The site on otoconin-22, a phospholipase A2 homolog from Xenopus laevis, poses a mixed chemical problem. Aromatic and aliphatic side chains, many on helices, lie beside charged loop residues. An antibody Fv has to cover the nonpolar surface without stranding those charges away from water. Every structure and outcome here is a prediction, with no measured affinity behind it.

Target sequence: TPAQFDEMIKVTTIIYGLANFSDYGCHCGLNNQGMPVDDIDWCCHSQDCCYNKAEMSGCNPVTQTYRFYVEEQKKVECMKASNRCEKMICECDEKAANCFRKELEDYNIYFRNFSSLGACRGPRPFC

Starting Fv: VH: EVQLVESGGGLVQPGGSLRLSCAASGFTVSKYLIHWVRQAPGKGLEWVGLILSNLDVIIYDPKFQDRATISADNSKNTAYLQMNSLRAEDTAVYYCARVRKLSLYYWGQGTLVTVSS VL: DIQMTQSPSSLSASVGDRVTITCRASRDIEDFLNWYQQKPGKAPKVLIYYADNLMEGVPSRFSGSGSGTDYTLTISSLQPEDFATYYCLQQLELPYTFGQGTKVEIK

Folding the sequences together gives this model.
């Protein structure tokens, strides 16, 4: 769920929580139009694609709970899943959180709440 | 390695114009916000504006909006700051910069613009 | 625009002294506050990012603290290479705005 994803982000980035990624660029959060503005936004585009695949399999990213653990170097990994939806959603979130940690150095506050500026136009990249 | 190199500074008469260049290496300039910052001699730092050319985003501090034009030439991996209608108070070292870890981290060496009769 | 008021504007100190520089923002800047060191003829160099994070390669005698509108840079034991001008910069909102600077001079 978003609550577990928020927990993942806080662990992998230490400083940031979901609030700093929940409306970022053109693809983070509910946004899904236009070209990604940076590599963090590409992390979000990939998560959107991952969620769409899970939703097509009957899973709901908003309601599906999961557990994860933290490895050395603040990587997160999903615990052994009890069902397919838990596995799919947790893996989507794990990849996104670890992607954010990798790209954190280029986080730009200008892109927080960027979609409200109307700059996210045109087709989005394929998955 | 990421580098930024400013050029194009020099002596200009009041009312004149200058175009400053910010040549980038080690990264693709069009993918990043490139910031312009200036510093008058013996004074503090002042943010001028930015460009993200991939998205046609150009933002200025309102103080400069009527006299400054920021642009980029992606084939040369270079951003530009054009200053027009120059006045004595525009005398400054002009820097370009790029963000890393939430801060203006990569800076060029600066290029001096002197506005004097 | 967010105004940054930095104090003191200058100070004199001896090697080994503890030095404290403050910045006050006119509104909450959510810890998007960076500290820079600048030596004559050089571009600014980031010391502290996001209020209290030490940039790589910066000596541990530098530290940042504060939140909301009030932020502090501390040098725990001043060294000869630390004589410079220091600036805070808020990077929450455009236009980004600097404090007016603090010149640290040898006593």
């Amino acid at each position: 769920t978003p609550a577990q994803f928020d927990e993942m982000i806080k662990v992998t980035t230490i400083i940031y929580g979901l609030a700093n990624f929940s409306d970022y660029g053109c693809h983070c959060g509910l946004n899904n139009q236009g070209m990604p503005v940076d590599d963090i936004d590409w992390c979000c585009h990939s998560q959107d694609c991952c969620y769409n695949k899970a939703e097509m399999s009957g899973c709901n990213p908003v309601t599906q709970t999961y557990r994860f653990y933290v490895e050395e170097q603040k990587k997160v990994e999903c615990m052994k899943a009890s069902n397919r939806c838990e596995k799919m959603i947790c893996e989507c979130d794990e990849k996104a959180a670890n992607c954010f940690r990798k790209e954190l150095e280029d986080y730009n506050i200008y892109f927080r709440n960027f979609s409200s500026l109307g700059a996210c136009r045109g087709p989005r990249p394929f998955c | 390695e990421v580098q930024l190199v400013e050029s194009g500074g020099g002596l200009v008469q009041p009312g004149g114009s200058l175009r400053l260049s910010c040549a980038a290496s080690g990264f693709t300039v069009s993918k990043y916000l490139i910031h312009w910052v200036r510093q008058a001699p013996g004074k503090g730092l002042e943010w001028v504006g930015l460009i993200l050319s991939n998205l046609d985003v150009i933002i200025y501090d309102p103080k400069f909006q009527d006299r400054a034009t920021i642009s980029a030439d992606n084939s040369k991996n270079t951003a530009y700051l054009q200053m027009n209608s120059l006045r004595a108070e525009d005398t400054a070292v002009y820097y370009c910069a790029r963000v890393r870890k939430l801060s203006l981290y990569y800076w060029g060496q600066g290029t001096l613009v002197t506005v004097s009769s | 625009d967010i105004q940054m008021t930095q104090s003191p504007s200058s100070l004199s100190a001896s090697v080994g002294d503890r030095v404290t520089i403050t910045c006050r923002a006119s509104r909450d800047i959510e810890d998007f506050l960076n500290w820079y060191q600048q030596k004559p003829g050089k571009a600014p160099k980031v010391l502290i990012y996001y209020a209290d994070n030490l940039m790589e390669g910066v000596p541990s005698r530098f530290s940042g603290s504060g939140s909301g509108t009030d932020y502090t840079l501390t040098i725990s034991s001043l060294q000869p290479e630390d004589f410079a001008t220091y600036y805070c910069l808020q990077q929450l909102e455009l236009p980004y705005t600097f404090g007016q600077g603090t010149k640290v001079e040898i006593k």

Numbering runs sequentially along each chain rather than following an antibody scheme. Binder residues are marked VH or VL, and all others belong to the target. Each design is built on the incumbent, the best design so far, and compared with it.

## Design 1: VH 55 and 57

VH Leu55→Phe and VH Val57→Ile alter CDR-H2, where the leucine lies against Val37 and Phe114 and the valine against Tyr110. The resulting Fv is predicted to bind more tightly than the start and becomes the incumbent.

VH Phe55 keeps both partners, while VH Ile57 reaches Phe114 as well as Tyr110. Larger nonpolar side chains probably cover this patch more fully, though their separate contributions are unknown.

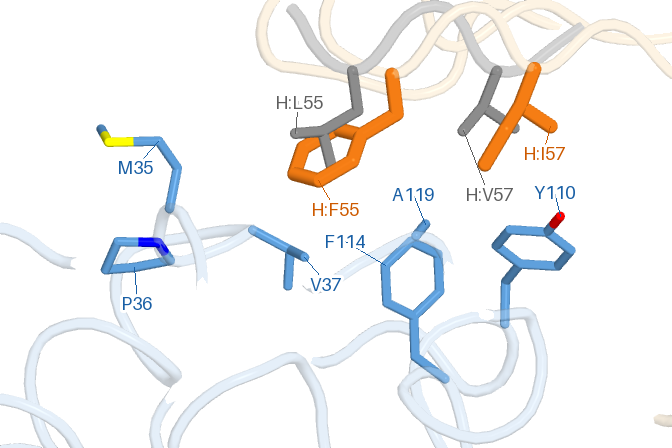
VH Leu55→Phe and Val57→Ile near target Val37, Tyr110 and Phe114, with old side chains gray, new ones orange and target residues blue. In every panel, a dashed line is a polar contact in that particular model; the text counts only contacts that most of the models share.

## Design 2: VL 91 and 96

VL Gln91→Trp and VL Tyr96→Trp replace CDR-L3 residues that graze Ile109, the tyrosine also brushing Asn108. Set against the incumbent, this variant is a weaker predicted binder and is dropped.

Both indoles pack against Ile109, but VH Leu33 loses Tyr110 and VH Phe55 loses Phe114. Despite some new VH contacts, the added bulk may shift the Fv off the aromatic patch.

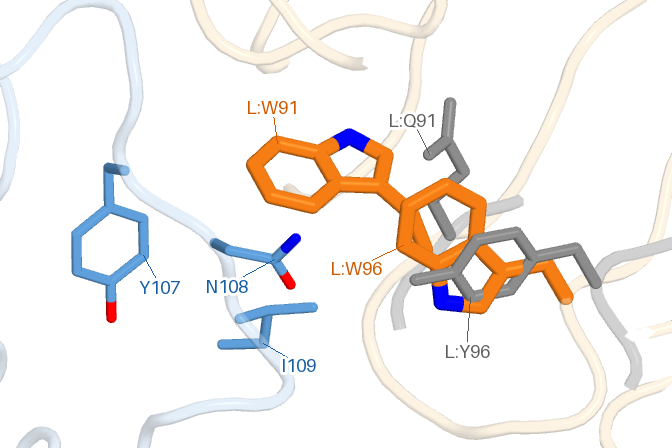
VL Gln91→Trp and Tyr96→Trp beside target Tyr107, Asn108 and Ile109.

## Design 3: VH 32 and 99

VH Tyr32→Phe and VH Val99→Ile modify residues in faint contact, the first with Asp106 and the second with Tyr107 and Asn108. Computed affinity holds about steady, and the incumbent stays.

Both replacements remain peripheral, with VH Ile99 now also skimming Asp106. Removing a hydroxyl and adding a carbon apparently matter little at this margin.

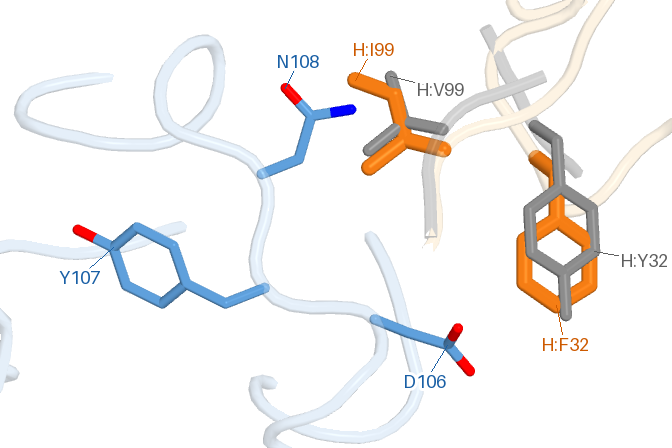
VH Tyr32→Phe and Val99→Ile beside target Asp106, Tyr107 and Asn108.

## Design 4: VH 55 and 102

VH Phe55→Val changes the ring that meets Val37 and Phe114, and VH Leu102→Gly changes a CDR-H3 residue resting on Ile15, Leu18 and Tyr107. In this variant, predicted binding is far weaker, and neither mutation is kept.

The Fv has no reliably modelled position, so contacts cannot be read. Removing nonpolar surface at two places, while glycine loosens the loop, is a plausible cause.

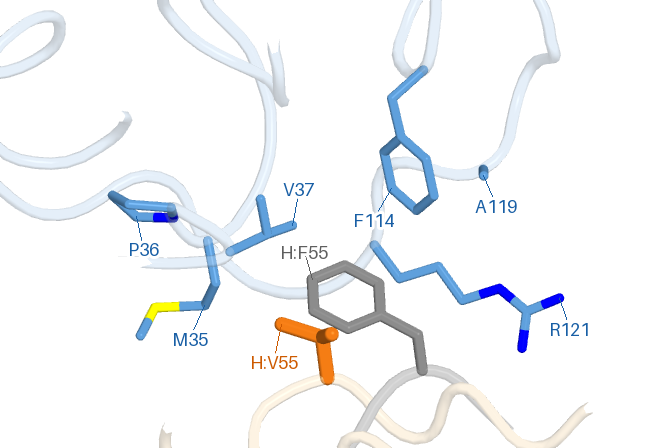
VH Phe55→Val near target Met35, Val37 and Phe114.

## Design 5: VH 33 and 55

Under evaluation are VH Leu33→Lys, at a contact with Tyr110, and VH Phe55→Tyr, at the contact with Val37 and Phe114. The result is a much looser predicted binder and is discarded.

Again the model settles on no trustworthy arrangement. Burying a charge or a hydroxyl against nonpolar surface could be costly, but neither mutation can be blamed individually.

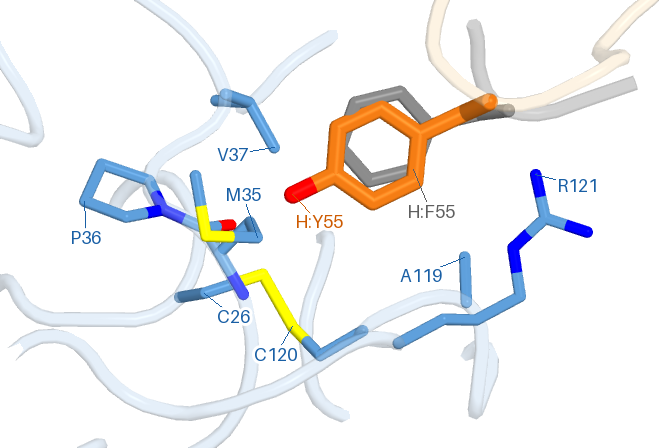
VH Phe55→Tyr near target Met35, Pro36 and Val37.

## Design 6: VH 100 and 102

VH Arg100→Tyr replaces a salt-bridge partner of Glu105, and VH Leu102→Phe replaces the contact with Ile15, Leu18 and Tyr107. The variant is expected to bind more weakly than the incumbent, which remains.

VH Tyr100 packs against Glu105 and hydrogen-bonds to it, but offers no countercharge. VH Phe102 keeps Tyr107 and trades its aliphatic partners for Tyr16. Either the lost ion pair or the altered packing could account for the decline.

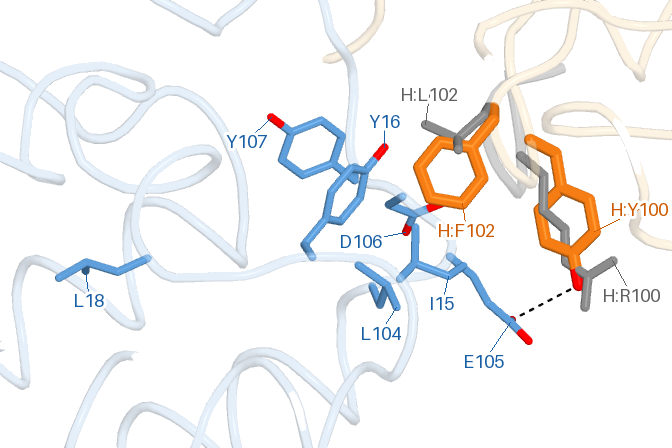
VH Arg100→Tyr and Leu102→Phe near target Ile15, Tyr16, Leu18, Glu105 and Tyr107.

## Design 7: VH 33 and 57

VH Leu33→Phe and VH Ile57→Glu modify two residues lying against Tyr110, the isoleucine also touching Phe114. Predicted affinity falls steeply, and the pair is dropped.

VH Phe33 contacts Asn108, Tyr110 and Phe111, while VH Glu57 hydrogen-bonds to Tyr110 but gives up the packing on both rings. One hydrogen bond may not repay the desolvation of a carboxylate, although crowding by the new phenyl ring is also possible.

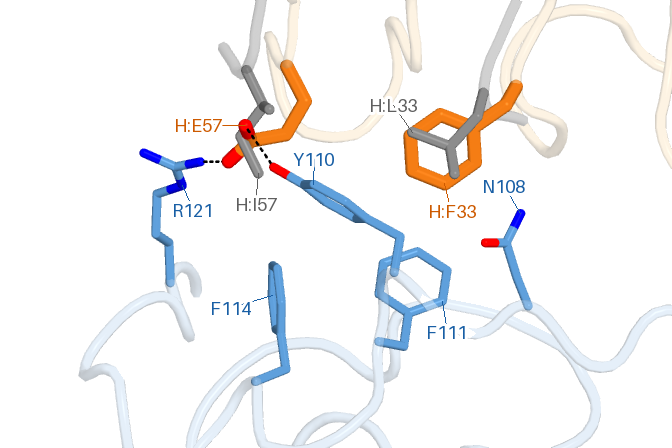
VH Leu33→Phe and Ile57→Glu near target Asn108, Tyr110, Phe111 and Phe114.

## Design 8: VH 55

VH Phe55→Trp alone changes the ring against Val37 and Phe114. Modelled binding is about as strong as the incumbent's, so phenylalanine stays.

The tryptophan keeps both partners, adds Met35 and Arg121, and makes a backbone hydrogen bond with the latter. There is evidently room for a larger ring, but the contacts do not explain why it brings no gain.

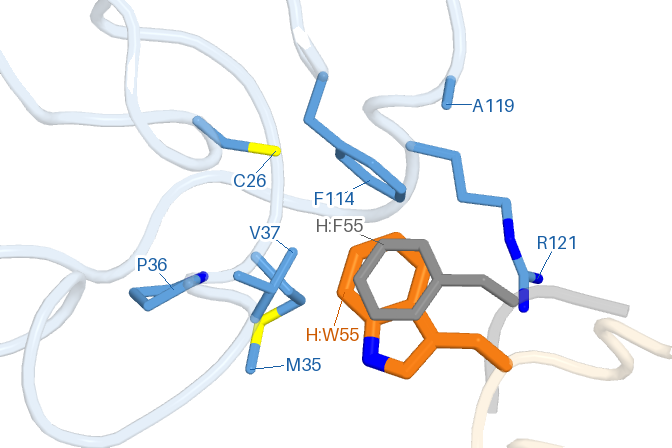
VH Phe55→Trp near target Met35, Val37, Phe114 and Arg121.

## Design 9: VH 105 and VL 91

Next come VH Tyr105→Leu, at a position with no lasting target contact, and VL Gln91→Ile, at one that grazes Ile109. This Fv is a tighter predicted binder, and both mutations enter the incumbent.

Neither residue gains a direct contact. Instead, VH Arg100 adds a salt bridge to Asp106 and packing on Glu105, and VH Lys101 forms a salt bridge to Glu105. One or both mutations may repack the Fv so that CDR-H3 presents its positive charges better.

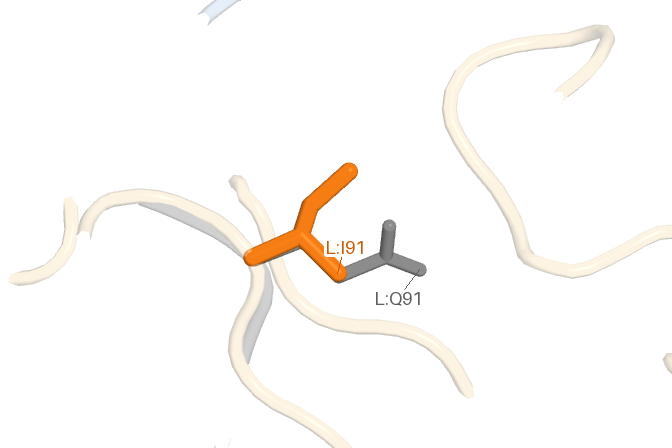
VL Gln91→Ile, with no target residue near enough to draw.

## Design 10: VH 98 and 100

VH Arg98→His and VH Arg100→His replace salt-bridging residues, the first paired with Asp106 and the second with both Glu105 and Asp106. Set against the incumbent, the variant is a far weaker predicted binder and is not retained.

VH His98 makes no sustained contact. VH His100 packs against Glu105 and hydrogen-bonds to Asp106, but the ion pairs at both positions are gone. Histidine, shorter and mostly neutral, probably compensates these carboxylates poorly.

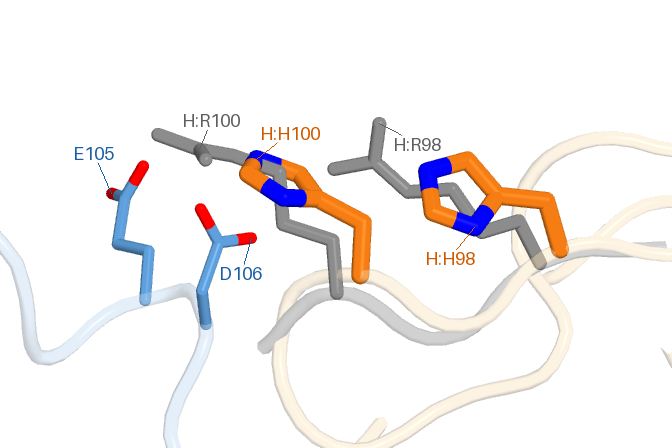
VH Arg98→His and Arg100→His beside target Glu105 and Asp106.

## Design 11: VH 52

VH Leu52→Phe modifies a CDR-H2 residue that sits against Phe111. Computed affinity rises, and this design becomes the incumbent.

The ring spans Val37 and Phe111, while VH Leu33 gains Phe111 and VH Phe55 gains Ala119. As the only mutation, it earns the credit, most likely by filling a gap and consolidating the nonpolar cluster.

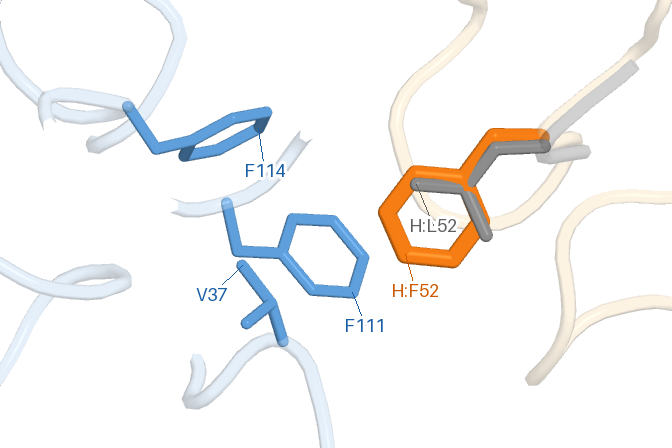
VH Leu52→Phe near target Val37, Phe111 and Phe114.

## Design 12: VH 102 and VL 92

VH Leu102→Val changes a contact with Tyr107, and VL Leu92→Lys changes a residue lightly touching Ile109 and Arg112. Binding is predicted to be weaker here, so the incumbent stands.

VH Val102 makes a backbone-to-backbone hydrogen bond with Glu105 but no longer packs on Tyr107, and VL Lys92 lies against Ile109. VH Arg98 also loses its salt bridge to Asp106. The two losses may outweigh the packing gained elsewhere.

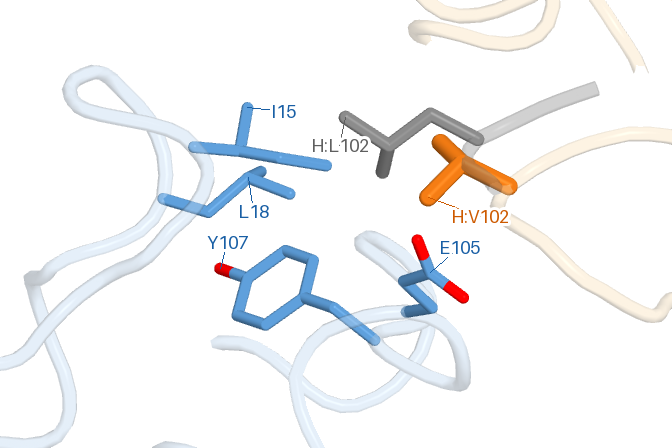
VH Leu102→Val near target Ile15, Leu18, Glu105 and Tyr107.

## Design 13: VH 57 and VL 92

VH Ile57→Pro acts at the contact with Tyr110 and Phe114, and VL Leu92→Tyr at the fringe of Ile109 and Arg112. The resulting Fv is expected to bind far more loosely and is set aside.

VL Tyr92 packs against Ile109, but VH Pro57 retains only Tyr110. VH Phe55 loses Ala119 and VH Ile59 loses Tyr110. This suggests that proline distorts CDR-H2, though the tyrosine may share responsibility.

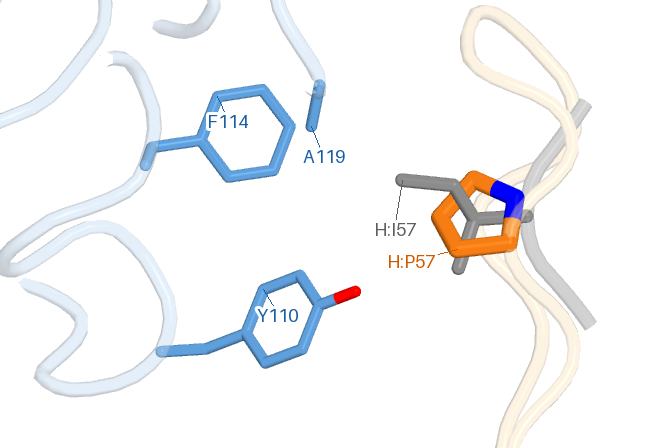
VH Ile57→Pro near target Tyr110, Phe114 and Ala119.

## Design 14: VL 92

VL Leu92→Pro singly replaces the residue that skims Ile109 and Arg112. The variant is a roughly equivalent predicted binder, and leucine is retained.

The proline only brushes Ile109, while VL Ile91 now packs against it. The leucine side chain seems to contribute little that cannot be made up nearby.

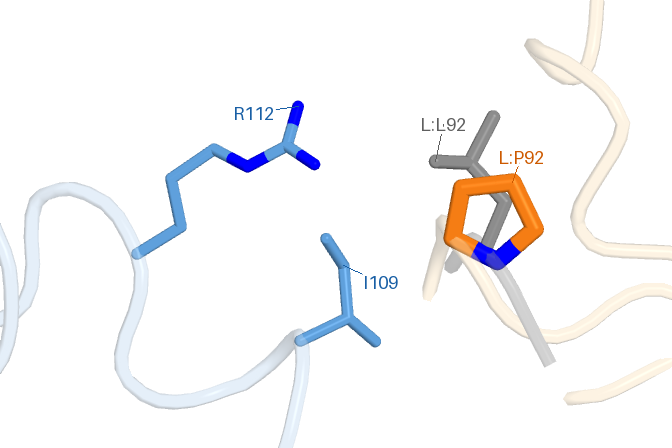
VL Leu92→Pro beside target Ile109 and Arg112.

## Design 15: VH 52 and 58

VH Phe52→Leu reverts the residue spanning Val37 and Phe111, and VH Ile58→Arg changes one with no persistent target contact. Predicted affinity falls, and neither is carried forward.

VH Leu52 touches only Phe111, which VH Leu33 now loses, and VH Arg58 finds no steady partner. This mirrors design 11, so the reversion is the likelier cause.

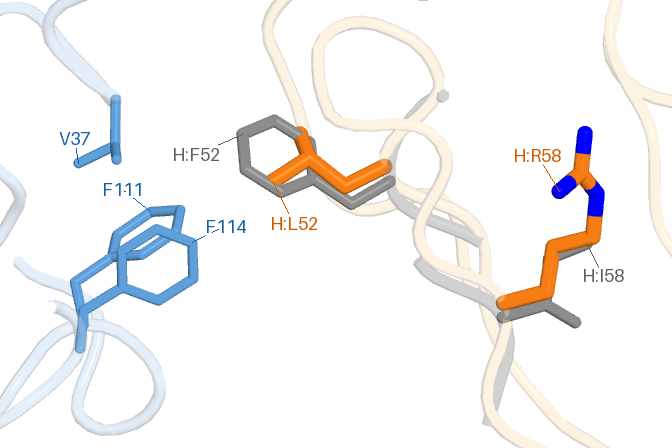
VH Phe52→Leu and Ile58→Arg, with target Val37, Phe111 and Phe114.

## Design 16: VH 52 and 100

VH Phe52→Leu, at Val37 and Phe111, is now paired with VH Arg100→His, at the salt bridges to Glu105 and Asp106. Modelled binding is weaker than in the incumbent, which is kept.

The same nonpolar contacts disappear as in design 15, and VH His100 exchanges both salt bridges for hydrogen bonds. The reversion alone could explain the decline. The steeper fall in design 10 hints that VH Arg98, preserved here, matters.

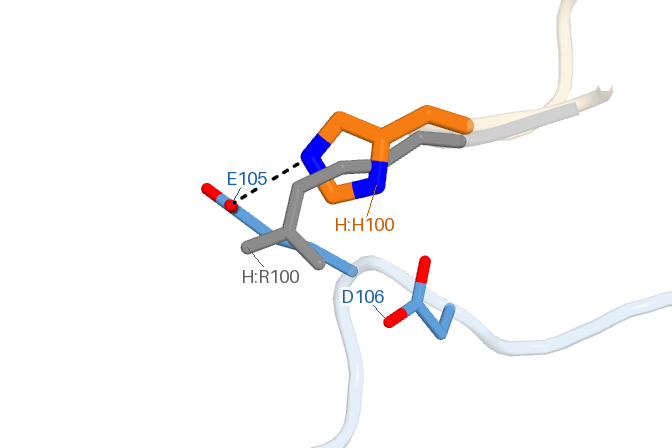
VH Arg100→His beside target Glu105 and Asp106.

## The resulting Fv

Design 11 is the overall best, with a confidently modelled interface and far stronger predicted binding than the start. It carries VH Leu52→Phe, Leu55→Phe, Val57→Ile and Tyr105→Leu, together with VL Gln91→Ile.

Final sequence: VH: EVQLVESGGGLVQPGGSLRLSCAASGFTVSKYLIHWVRQAPGKGLEWVGLIFSNFDIIIYDPKFQDRATISADNSKNTAYLQMNSLRAEDTAVYYCARVRKLSLLYWGQGTLVTVSS VL: DIQMTQSPSSLSASVGDRVTITCRASRDIEDFLNWYQQKPGKAPKVLIYYADNLMEGVPSRFSGSGSGTDYTLTISSLQPEDFATYYCLQILELPYTFGQGTKVEIK

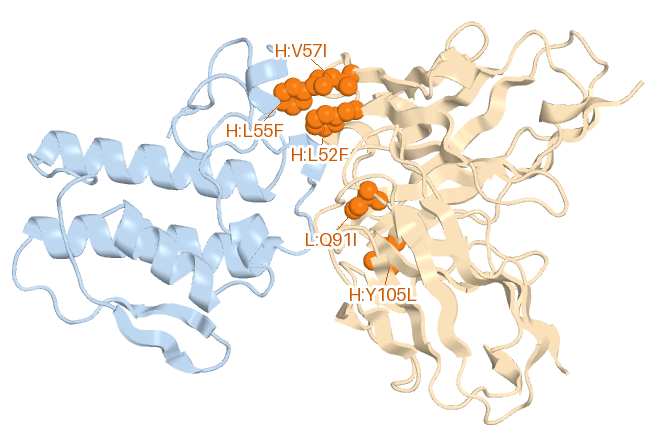
The whole final complex, with the target pale blue, the binder pale orange and side chains that differ from the start as orange spheres.

The predictions favor nonpolar cover over Val37, Tyr110, Phe111 and Phe114. That means phenylalanine at VH 52, phenylalanine or tryptophan at VH 55, and aliphatic residues at VH 33, 57 and 59. They also favor long cationic side chains facing Glu105 and Asp106, supplied by VH Arg98, Arg100 and Lys101, with VH Leu102 against Tyr107. VL Phe32 on Leu18 and Ile109, VL Leu94 on Tyr110 and the salt bridge from VL Glu30 to Arg112 complete the interface, though these go untested. VH Leu105 and VL Ile91 are favored as a pair, apparently for indirect reasons.

The combinations to avoid in these models put charge at VH 33 or 57, proline at VH 57, smaller residues at VH 102, neutral residues in place of the CDR-H3 arginines, or tryptophans at both VL 91 and 96. These warnings come from paired mutations, so each individual cause remains an inference. Extra contacts alone do not ensure better predicted binding, especially when they displace existing packing or ion pairs.